Target, a CBM6 domain-containing protein: MLNAINVTEQTVNAAQNVIFGATRVRSRRCGCQSGWLNHIEGSGLFTLTNRGNQPMAVEIAYNANITAAAAGATAMAIRINGEAVGGTEMDYTVATANVYQNVSASTIIPVPAGTSLTVSVGNVSAGAVLVKDANIIIKKLA

Starting design, an 82-residue minibinder: MSMEDFFTPEEMREMMRIFEEFRREGVTGRLSFSFDADGFPILSPAIVNIDGDPDNFAKMRRFYRRLRRIFLRAFRRARRRS

In silico complex, binder last:
């Protein structure tokens, strides 16, 4: 299991990813570069590598506080290989600029045997989104 | 692949009950299944937790965990067959 966070406010422009800085928890089973999960602190990417001969099920859970500098629609999503995962879109229509709301999404995805996938959390709305207290947990379930 | 190909009839009934309960509870959020290109189910909740309401979050978490248990049972079964 890996838990990465970024408590500071960041601007996530359209189509860009949330950046995660500090790692709070890293399981020995993940391993850094040699395990099934790789993440460089300060990046927006997590690489899942299945070196086994069976598919694995990975749970991705994300929460943060989001807003925008202007009223309008905002949306974030969990992405696999840069593509938004259906059902993970976190919609928040900002009524008053700079008023934060908590959003969260989870997903359970397969990682096929012998493959690698990238995970990120991206802004899928047209305008910039302000994100703070970003928190991600990645766990192998099976 | 369809849901009926992946889940047993009993699992299908249990999931339908969970979705019915979810709809009745008025949770601010989304709870969905979809299937990837290989036919494996993807389970995804998404929540906007208005005013940080702990009851709304707790309800969504309970529904998600119930569906997750069914998902994992079916995933492990499918993996054994492959």
């Amino acid at each position: 299991m890996l838990n990465a966070i970024n408590v500071t406010e960041q601007t996530v422009n359209a189509a860009q990813n949330v950046i995660f800085g500090a790692t709070r928890v890293r399981s020995r089973r993940c391993g850094c570069q040699s395990g099934w999960l790789n993440h460089i602190e300060g990046s927006g990417l997590f690489t899942l590598t299945n070196r086994g001969n069976q598919p694995m099920a990975v749970e991705i859970a994300y929460n943060a506080n989001i807003t925008a500098a202007a009223a309008g629609a905002t949306a974030m999503a969990i992405r696999i290989n840069g593509e938004a995962v259906g059902g993970t879109e976190m919609d928040y229509t900002v009524a008053t600029a700079n008023v934060y709301q908590n959003v969260s999404a989870s997903t359970i995805i397969p990682v096929p045997a012998g493959t690698s996938l990238t995970v990120s959390v991206g802004n899928v709305s047209a305008g910039a989104v302000l994100v703070k207290d970003a928190n991600i947990i990645i766990k192998k379930l099976a | 692949m369809s849901m009926e190909d992946f889940f047993t009839p009993e699992e299908m009934r249990e999931m339908m009950r969970i979705f019915e309960e979810f709809r009745r509870e008025g949770v601010t959020g989304r709870l969905s299944f979809s299937f990837d290109a290989d036919g494996f189910p993807i389970l995804s909740p998404a929540i906007v937790n208005i005013d940080g309401d702990p009851d709304n979050f707790a309800k969504m978490r309970r529904f998600y965990r119930r569906l997750r248990r069914i998902f994992l049972r079916a995933f492990r079964r499918a993996r054994r067959r492959s």

The site was mostly β-strand. The binder's second strand paired with target residues 102–108 through backbone hydrogen bonds, next to the target loop G86–E89, while binder R30 formed a salt bridge with target D91. The binder's second helix covered a largely hydrophobic patch made of target P55, M56, A57, I108, L141 and A142, and also reached the charged target E59.

All structures and binding effects described here were predicted by computation, and none was measured. Each variant was made from the best design up to that point, the working design, and compared with it. Swaps are always in the binder, as is any residue not identified as the target's.

The first variant combined N49D, R68Y and R76L, and its predicted binding was far weaker. It could not be placed reliably on the target, so only the old contacts offer clues. R68 had formed a salt bridge with target E59 while lying against target I108 and L141, and R76 had hydrogen-bonded to the backbone of target L141. Tyrosine lacks the charge and leucine the side-chain donor, so either loss may have mattered.

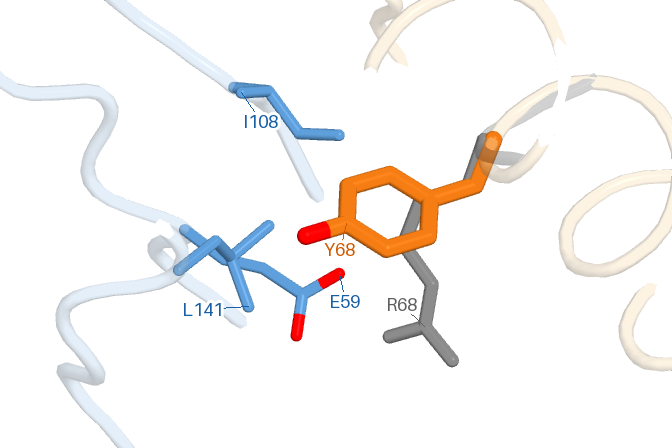
R68Y overlaid on the earlier pose near target E59, I108 and L141, with the old side chain gray, the new one orange and target residues blue. These views use one predicted model apiece and draw its polar contacts as dashes; only those that persist from model to model count as bonds in the text.

R30L, P41V and L72R together made a much poorer predicted binder, again with no dependable model of the complex. Leucine could not reproduce the salt bridge from R30 to target D91, and L72R put a charge where a hydrophobic side chain had met target L141. P41 had only grazed target I108.

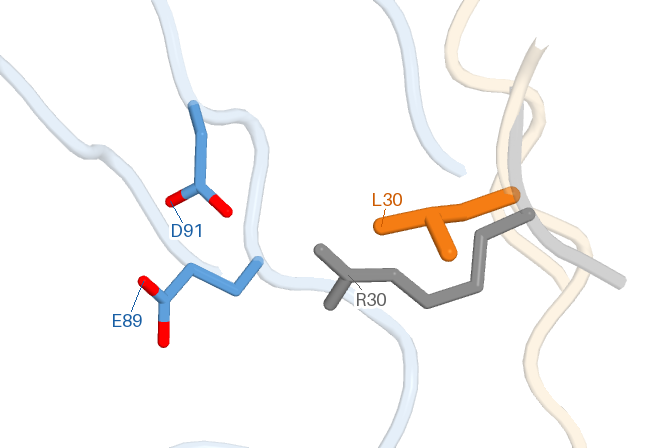
R30L overlaid on the earlier pose, beside target E89 and D91.

With R30K, P45S and A46S, predicted binding was far stronger, and this variant became the working design. K30 kept the salt bridge to target D91 and also engaged both the side chain and backbone of target E89. Where A46 had made little contact, S46 hydrogen-bonded to the backbone of target G87 and E89 and sat against target T88 and A105. S45 preserved the pairing with target S106, and V48 gained contact with target M90, D91 and V103. A small hydroxyl probably suits the loop's exposed backbone, though no swap was tested alone.

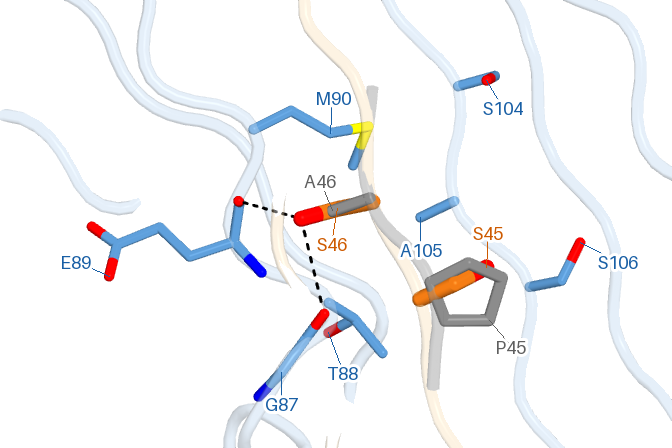
A46S and P45S with target G87–M90 and S104–S106.

The swaps S44D, S46F and Y64W were predicted to impair binding severely. No trustworthy pose emerged. Both serines had hydrogen-bonded to the target loop's backbone, where a carboxylate may be repelled by carbonyl oxygens and a phenyl ring may not fit. Y64W also removed the tyrosine hydroxyl that had bonded to target E59.

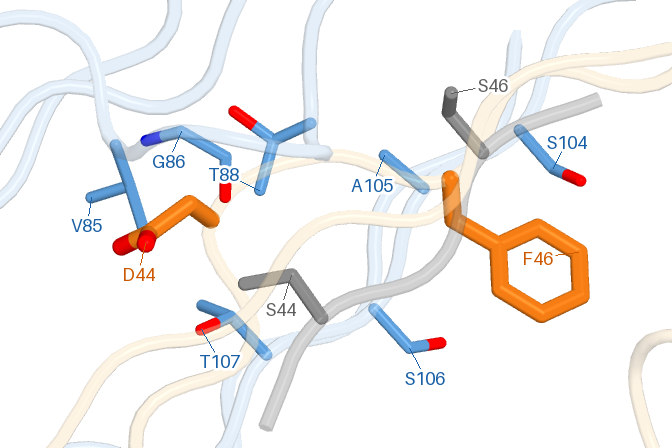
S46F and S44D overlaid on the earlier pose, among target V85, G86, T88 and S104–T107.

A variant carrying P41D, F71D and L72I was much less likely to bind, by the model, and its position on the target was uncertain. F71 had rested on target I108, and L72 on target L141. Burying aspartate against such a surface costs it its hydration, which is a plausible cause, although the other swaps may have contributed.

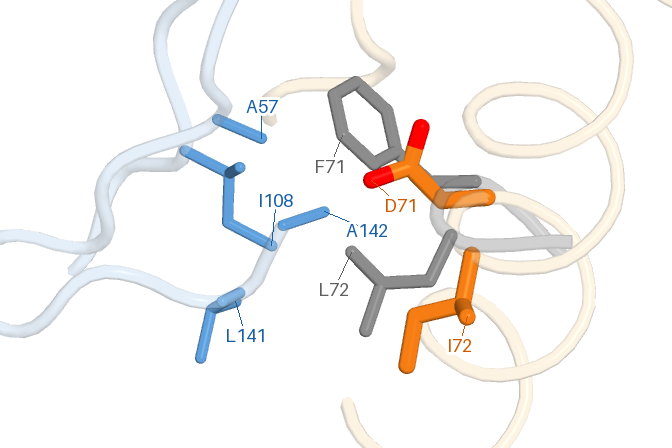
L72I and F71D overlaid on the earlier pose, facing target A57, I108, L141 and A142.

Predicted binding was far weaker with L43M, Y64R and F75M. M43 kept the strand pairing and added contact with target I108, but R64 lost the tyrosine's hydrogen bond to target E59 and its packing against target I108. M75 still met target P55 and A57 but no longer target M56 or A142, and R76 lost its bond to target L141. The helix appeared to give up more than the strand gained.

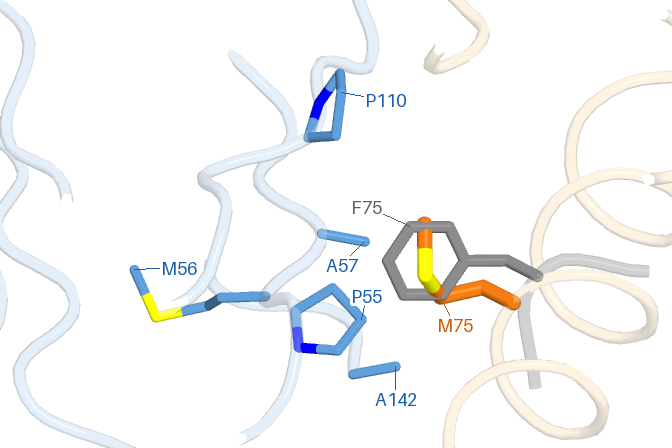
F75M with target P55, M56, A57, P110 and A142.

Pairing I42F with R79W gave a poorer predicted binder. F42 settled against target V85 and I109, which isoleucine had only brushed. However, R79 had lain along target Q54, P55 and A142 and hydrogen-bonded to target Q54 and P55, whereas W79 merely leaned on target P55. R76 also lost its bond to target L141. These losses at the helix end may have outweighed the new packing.

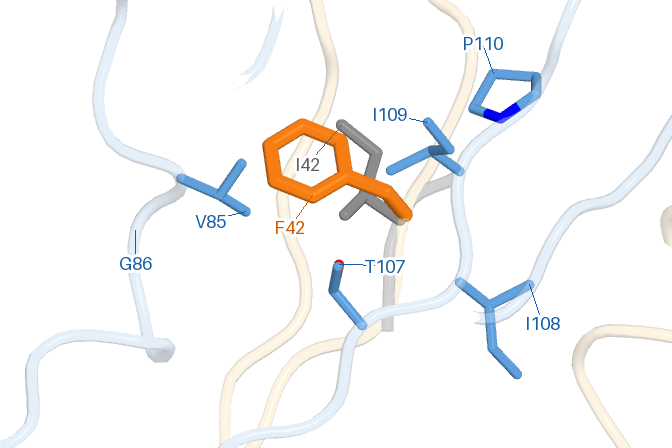
I42F with target V85, G86 and T107–P110.

F40R, P41E and V48I made binding much less likely, by the model, and left the complex without a reliable pose. F40 had contacted target P55 and P110, a nonpolar spot that may tolerate new charges poorly. V48 had fitted among target M90, D91, Y92 and V103, where an extra carbon could cause crowding. The effects could not be separated.

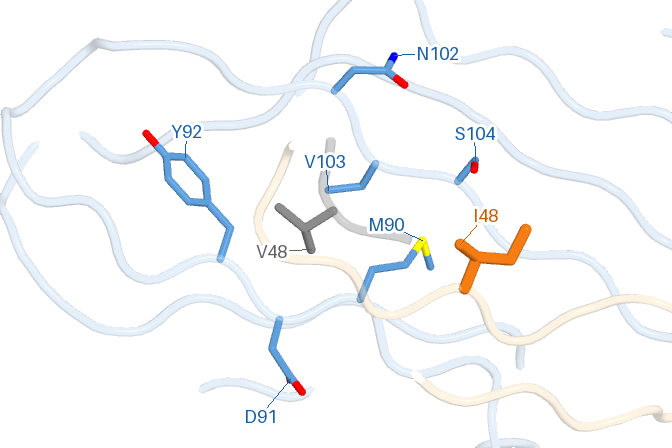
V48I overlaid on the earlier pose, near target M90–Y92 and N102–S104.

For K30V, R68E and F75V, predicted binding was much weaker. The variant could not be positioned with confidence. It removed the positive charge that had paired with target E89 and D91, and reversed the one facing target E59, probably turning attraction into repulsion. Valine also seemed too short to cover target P55, M56, A57 and A142 as F75 had.

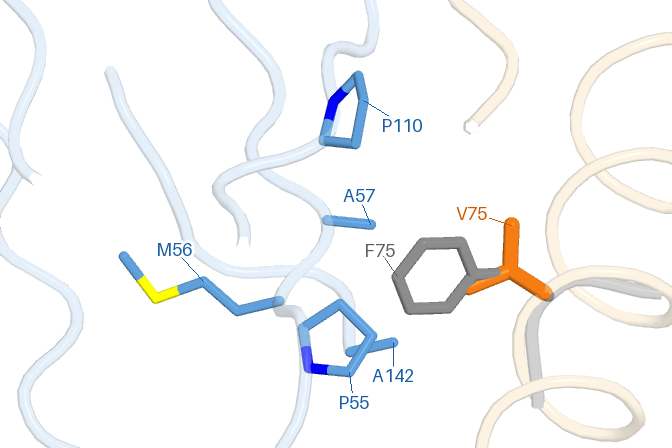
F75V overlaid on the earlier pose, with target P55–A57, P110 and A142.

The combination of L43F, F75L and R79F was predicted to impair binding. F43 kept the backbone bonds to target T107 and I108, but L75 scarcely reached target A57. F79 took over the patch that F75 had covered, without the arginine's hydrogen bonds, and I50 lost contact with target Y92 and Q101. A ring one helical turn further along apparently did not replace the original phenylalanine and arginine pair.

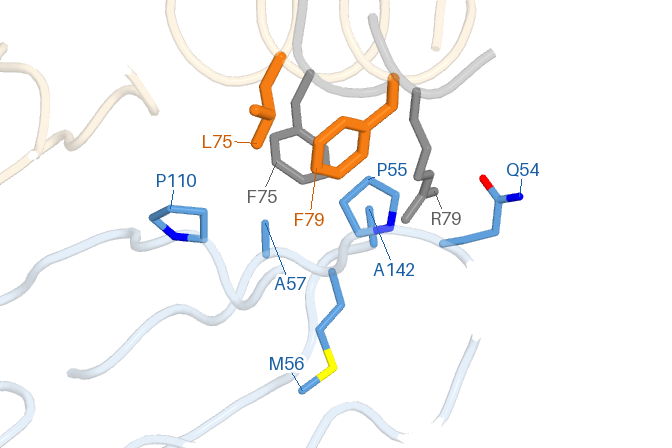
R79F and F75L with target Q54–A57, P110 and A142.

I47F, F75M and R79W yielded a poorer predicted binder. F47 retained the backbone pairing with target S104 and added packing there. On the helix, M75 reached only target A57, while W79 touched target P55 and A142 without hydrogen bonding. Y64 also lost packing against target E59 and I108, so thinner helix contact was the likely cost.

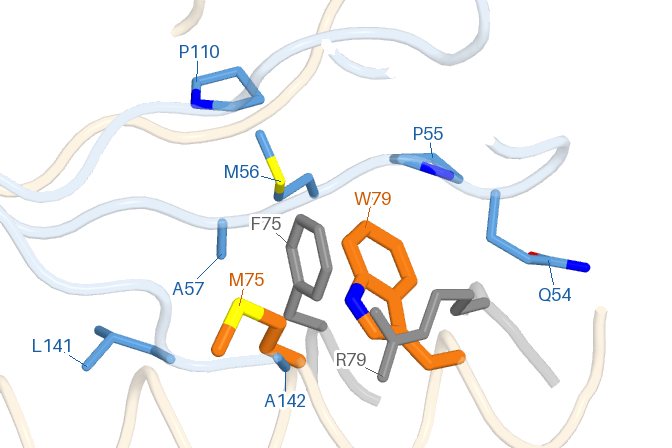
R79W and F75M with target Q54–A57, P110, L141 and A142.

With L43H, S45F and S46E, the design was far less likely to bind, by the model, and no convincing pose was found. All of these swaps lay in the pairing strand. S46 had bonded to the backbone of target G87 and E89, and glutamate would bring both bulk and negative charge to that acidic loop, possibly disrupting the pairing.

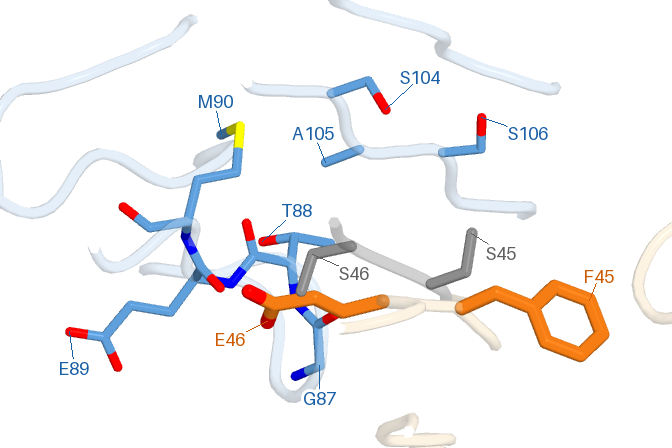
S46E and S45F overlaid on the earlier pose, with target G87–M90 and S104–S106.

I47F, R68K and F71Y were predicted to improve binding, and were carried into the working design. F47 again added packing against target S104. K68 kept the salt bridge to target E59 and the contact with target I108 and L141, but shed the arginine's close approach to the positively charged target K139. Y71 rested on target I108 as phenylalanine had. Reduced repulsion is a reasonable explanation, though the gain belongs to the set as a whole.

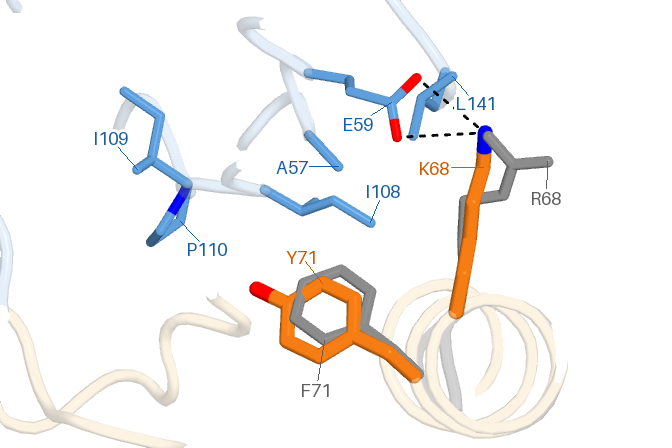
R68K and F71Y with target A57, E59, I108–P110 and L141.

The variant with D36E, K68P and L72M was a much poorer predicted binder. P68 still touched target I108 but lost the salt bridge to target E59, and proline also tends to disrupt a helix. M72 spread from target L141 onto target A57 and A142, evidently without compensating. Position 36 had little target contact before or after.

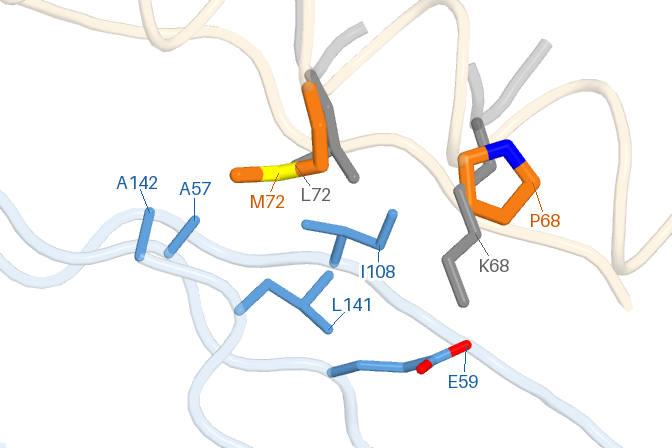
K68P and L72M with target A57, E59, I108, L141 and A142.

Predicted binding became far weaker with K30N, S45F and K68L. N30 lost the salt bridges to target E89 and D91. L68 kept the hydrophobic contact with target I108 and L141 but could not pair with target E59. Since F45 preserved the backbone bond to target S106, the missing positive charges were the likelier cause.

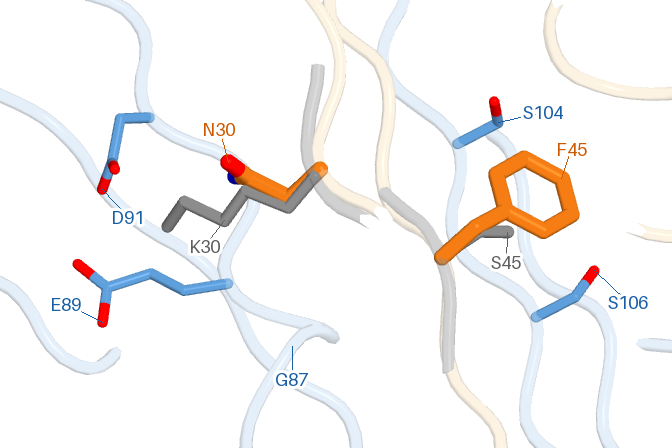
S45F and K30N with target G87, E89, D91, S104 and S106.

N49A, F75L and R79Q left the design less likely to bind, by the model. A49 kept the backbone pairing with target N102, and Q79 still hydrogen-bonded to the backbone of target P55. L75, however, lost the ring's contact with target M56 and A142. The smaller side chain may have left that patch incompletely covered.

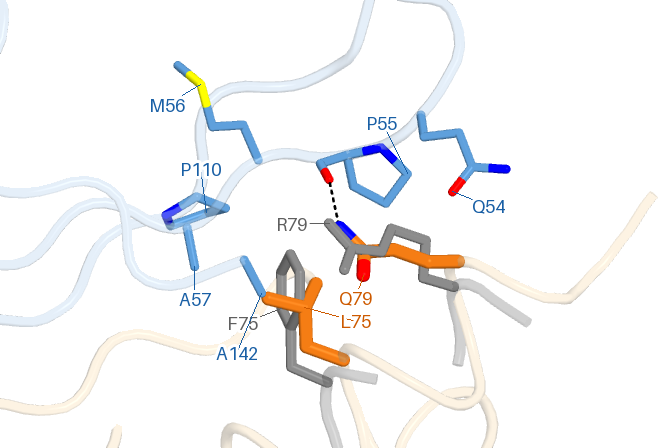
F75L and R79Q with target Q54–A57, P110 and A142.

For S44G, S45R and F75L, predicted binding was weaker. R45 added hydrogen bonds to target G87, S104 and S106, but G44 gave up the serine's bonds to target G86 and T107, and L75 no longer reached target P55 or M56. Glycine may also have loosened the strand. Extra polar contacts at one position did not appear to offset these losses.

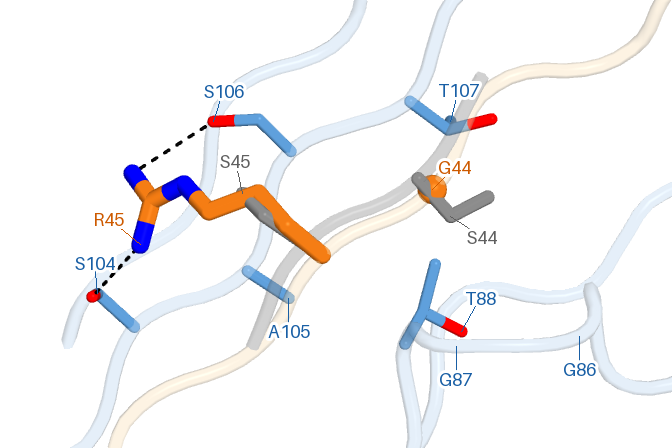
S45R and S44G with target G86–T88 and S104–T107.

T28P with F40M made a better predicted binder, which became the working design. Loop position 28 had no lasting target contact either way, and M40 lay against target P110 much as F40 had. Elsewhere, L43 gained packing against target I108 and S46 a backbone bond to target G87, while K30 lost its salt bridge to target E89. These mixed shifts do not clearly explain the gain, though proline may have stiffened the loop.

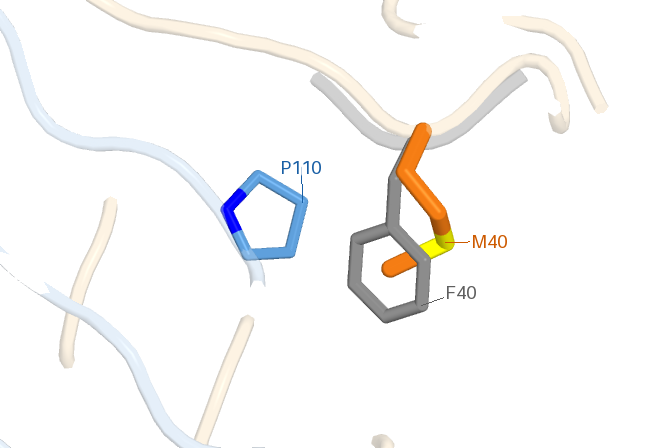
F40M beside target P110.

D38Y, M40Y and R79G were predicted to impair binding. Y38, in a loop, picked up contact with target P112, and Y40 stayed against target P110. G79 lost the arginine's packing along target Q54, P55 and A142 and its hydrogen bond to the backbone of target P55. That loss, along with glycine's low helix propensity, was the most plausible cause.

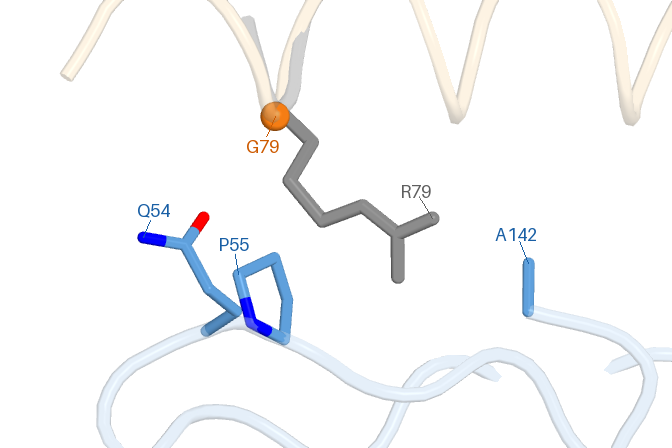
R79G with target Q54, P55 and A142.

The best design overall carried T28P, R30K, F40M, P45S, A46S, I47F, R68K and F71Y. Its predicted binding was far stronger than that of the starting design, and its interface was modelled with confidence.

Final design: MSMEDFFTPEEMREMMRIFEEFRREGVPGKLSFSFDADGMPILSSSFVNIDGDPDNFAKMRRFYRRLKRIYLRAFRRARRRS

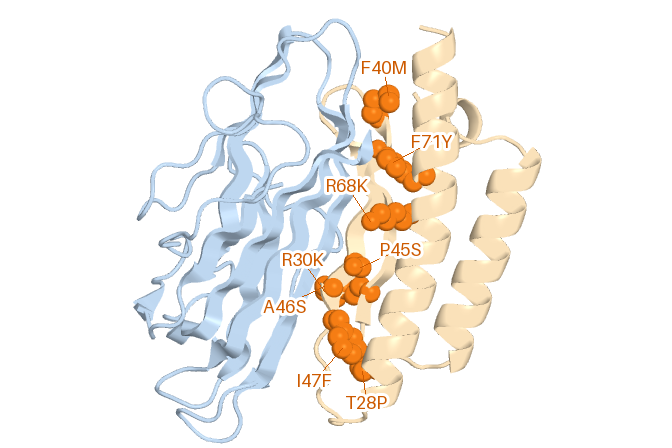
The whole final complex, with the target pale blue, the binder pale orange and side chains that differ from the start as orange spheres.

Because swaps always came in groups, the preferences at single positions are inferences. The predictions favored a strand whose backbone, at positions 43, 45 and 47, paired with target I108, S106 and S104. Beside the target loop G86–E89 they favored small hydrogen-bonding side chains, with serine at 44 and 46. Hydrophobic M40, I42 and V48 flanked this stretch, meeting target P110, I109 and V103 respectively. Positive charge was favored at 30, facing target D91, and at 68, facing target E59, with lysine serving at both.

Along the helix, the predictions favored tyrosine at 64 to bond with target E59, an aromatic ring at 71 over target I108, and leucine at 72 against target L141. They also favored phenylalanine at 75 across target P55–A57 and A142, and arginines at 76 and 79 to reach the backbone of target L141 and P55. They argued against removing either positive charge at 30 or 68, placing bulky or acidic residues at 46, replacing S44, or introducing charge at 71 or 72. Every variant that shrank F75 or replaced R79 was also a poorer predicted binder, even when it gained contacts elsewhere.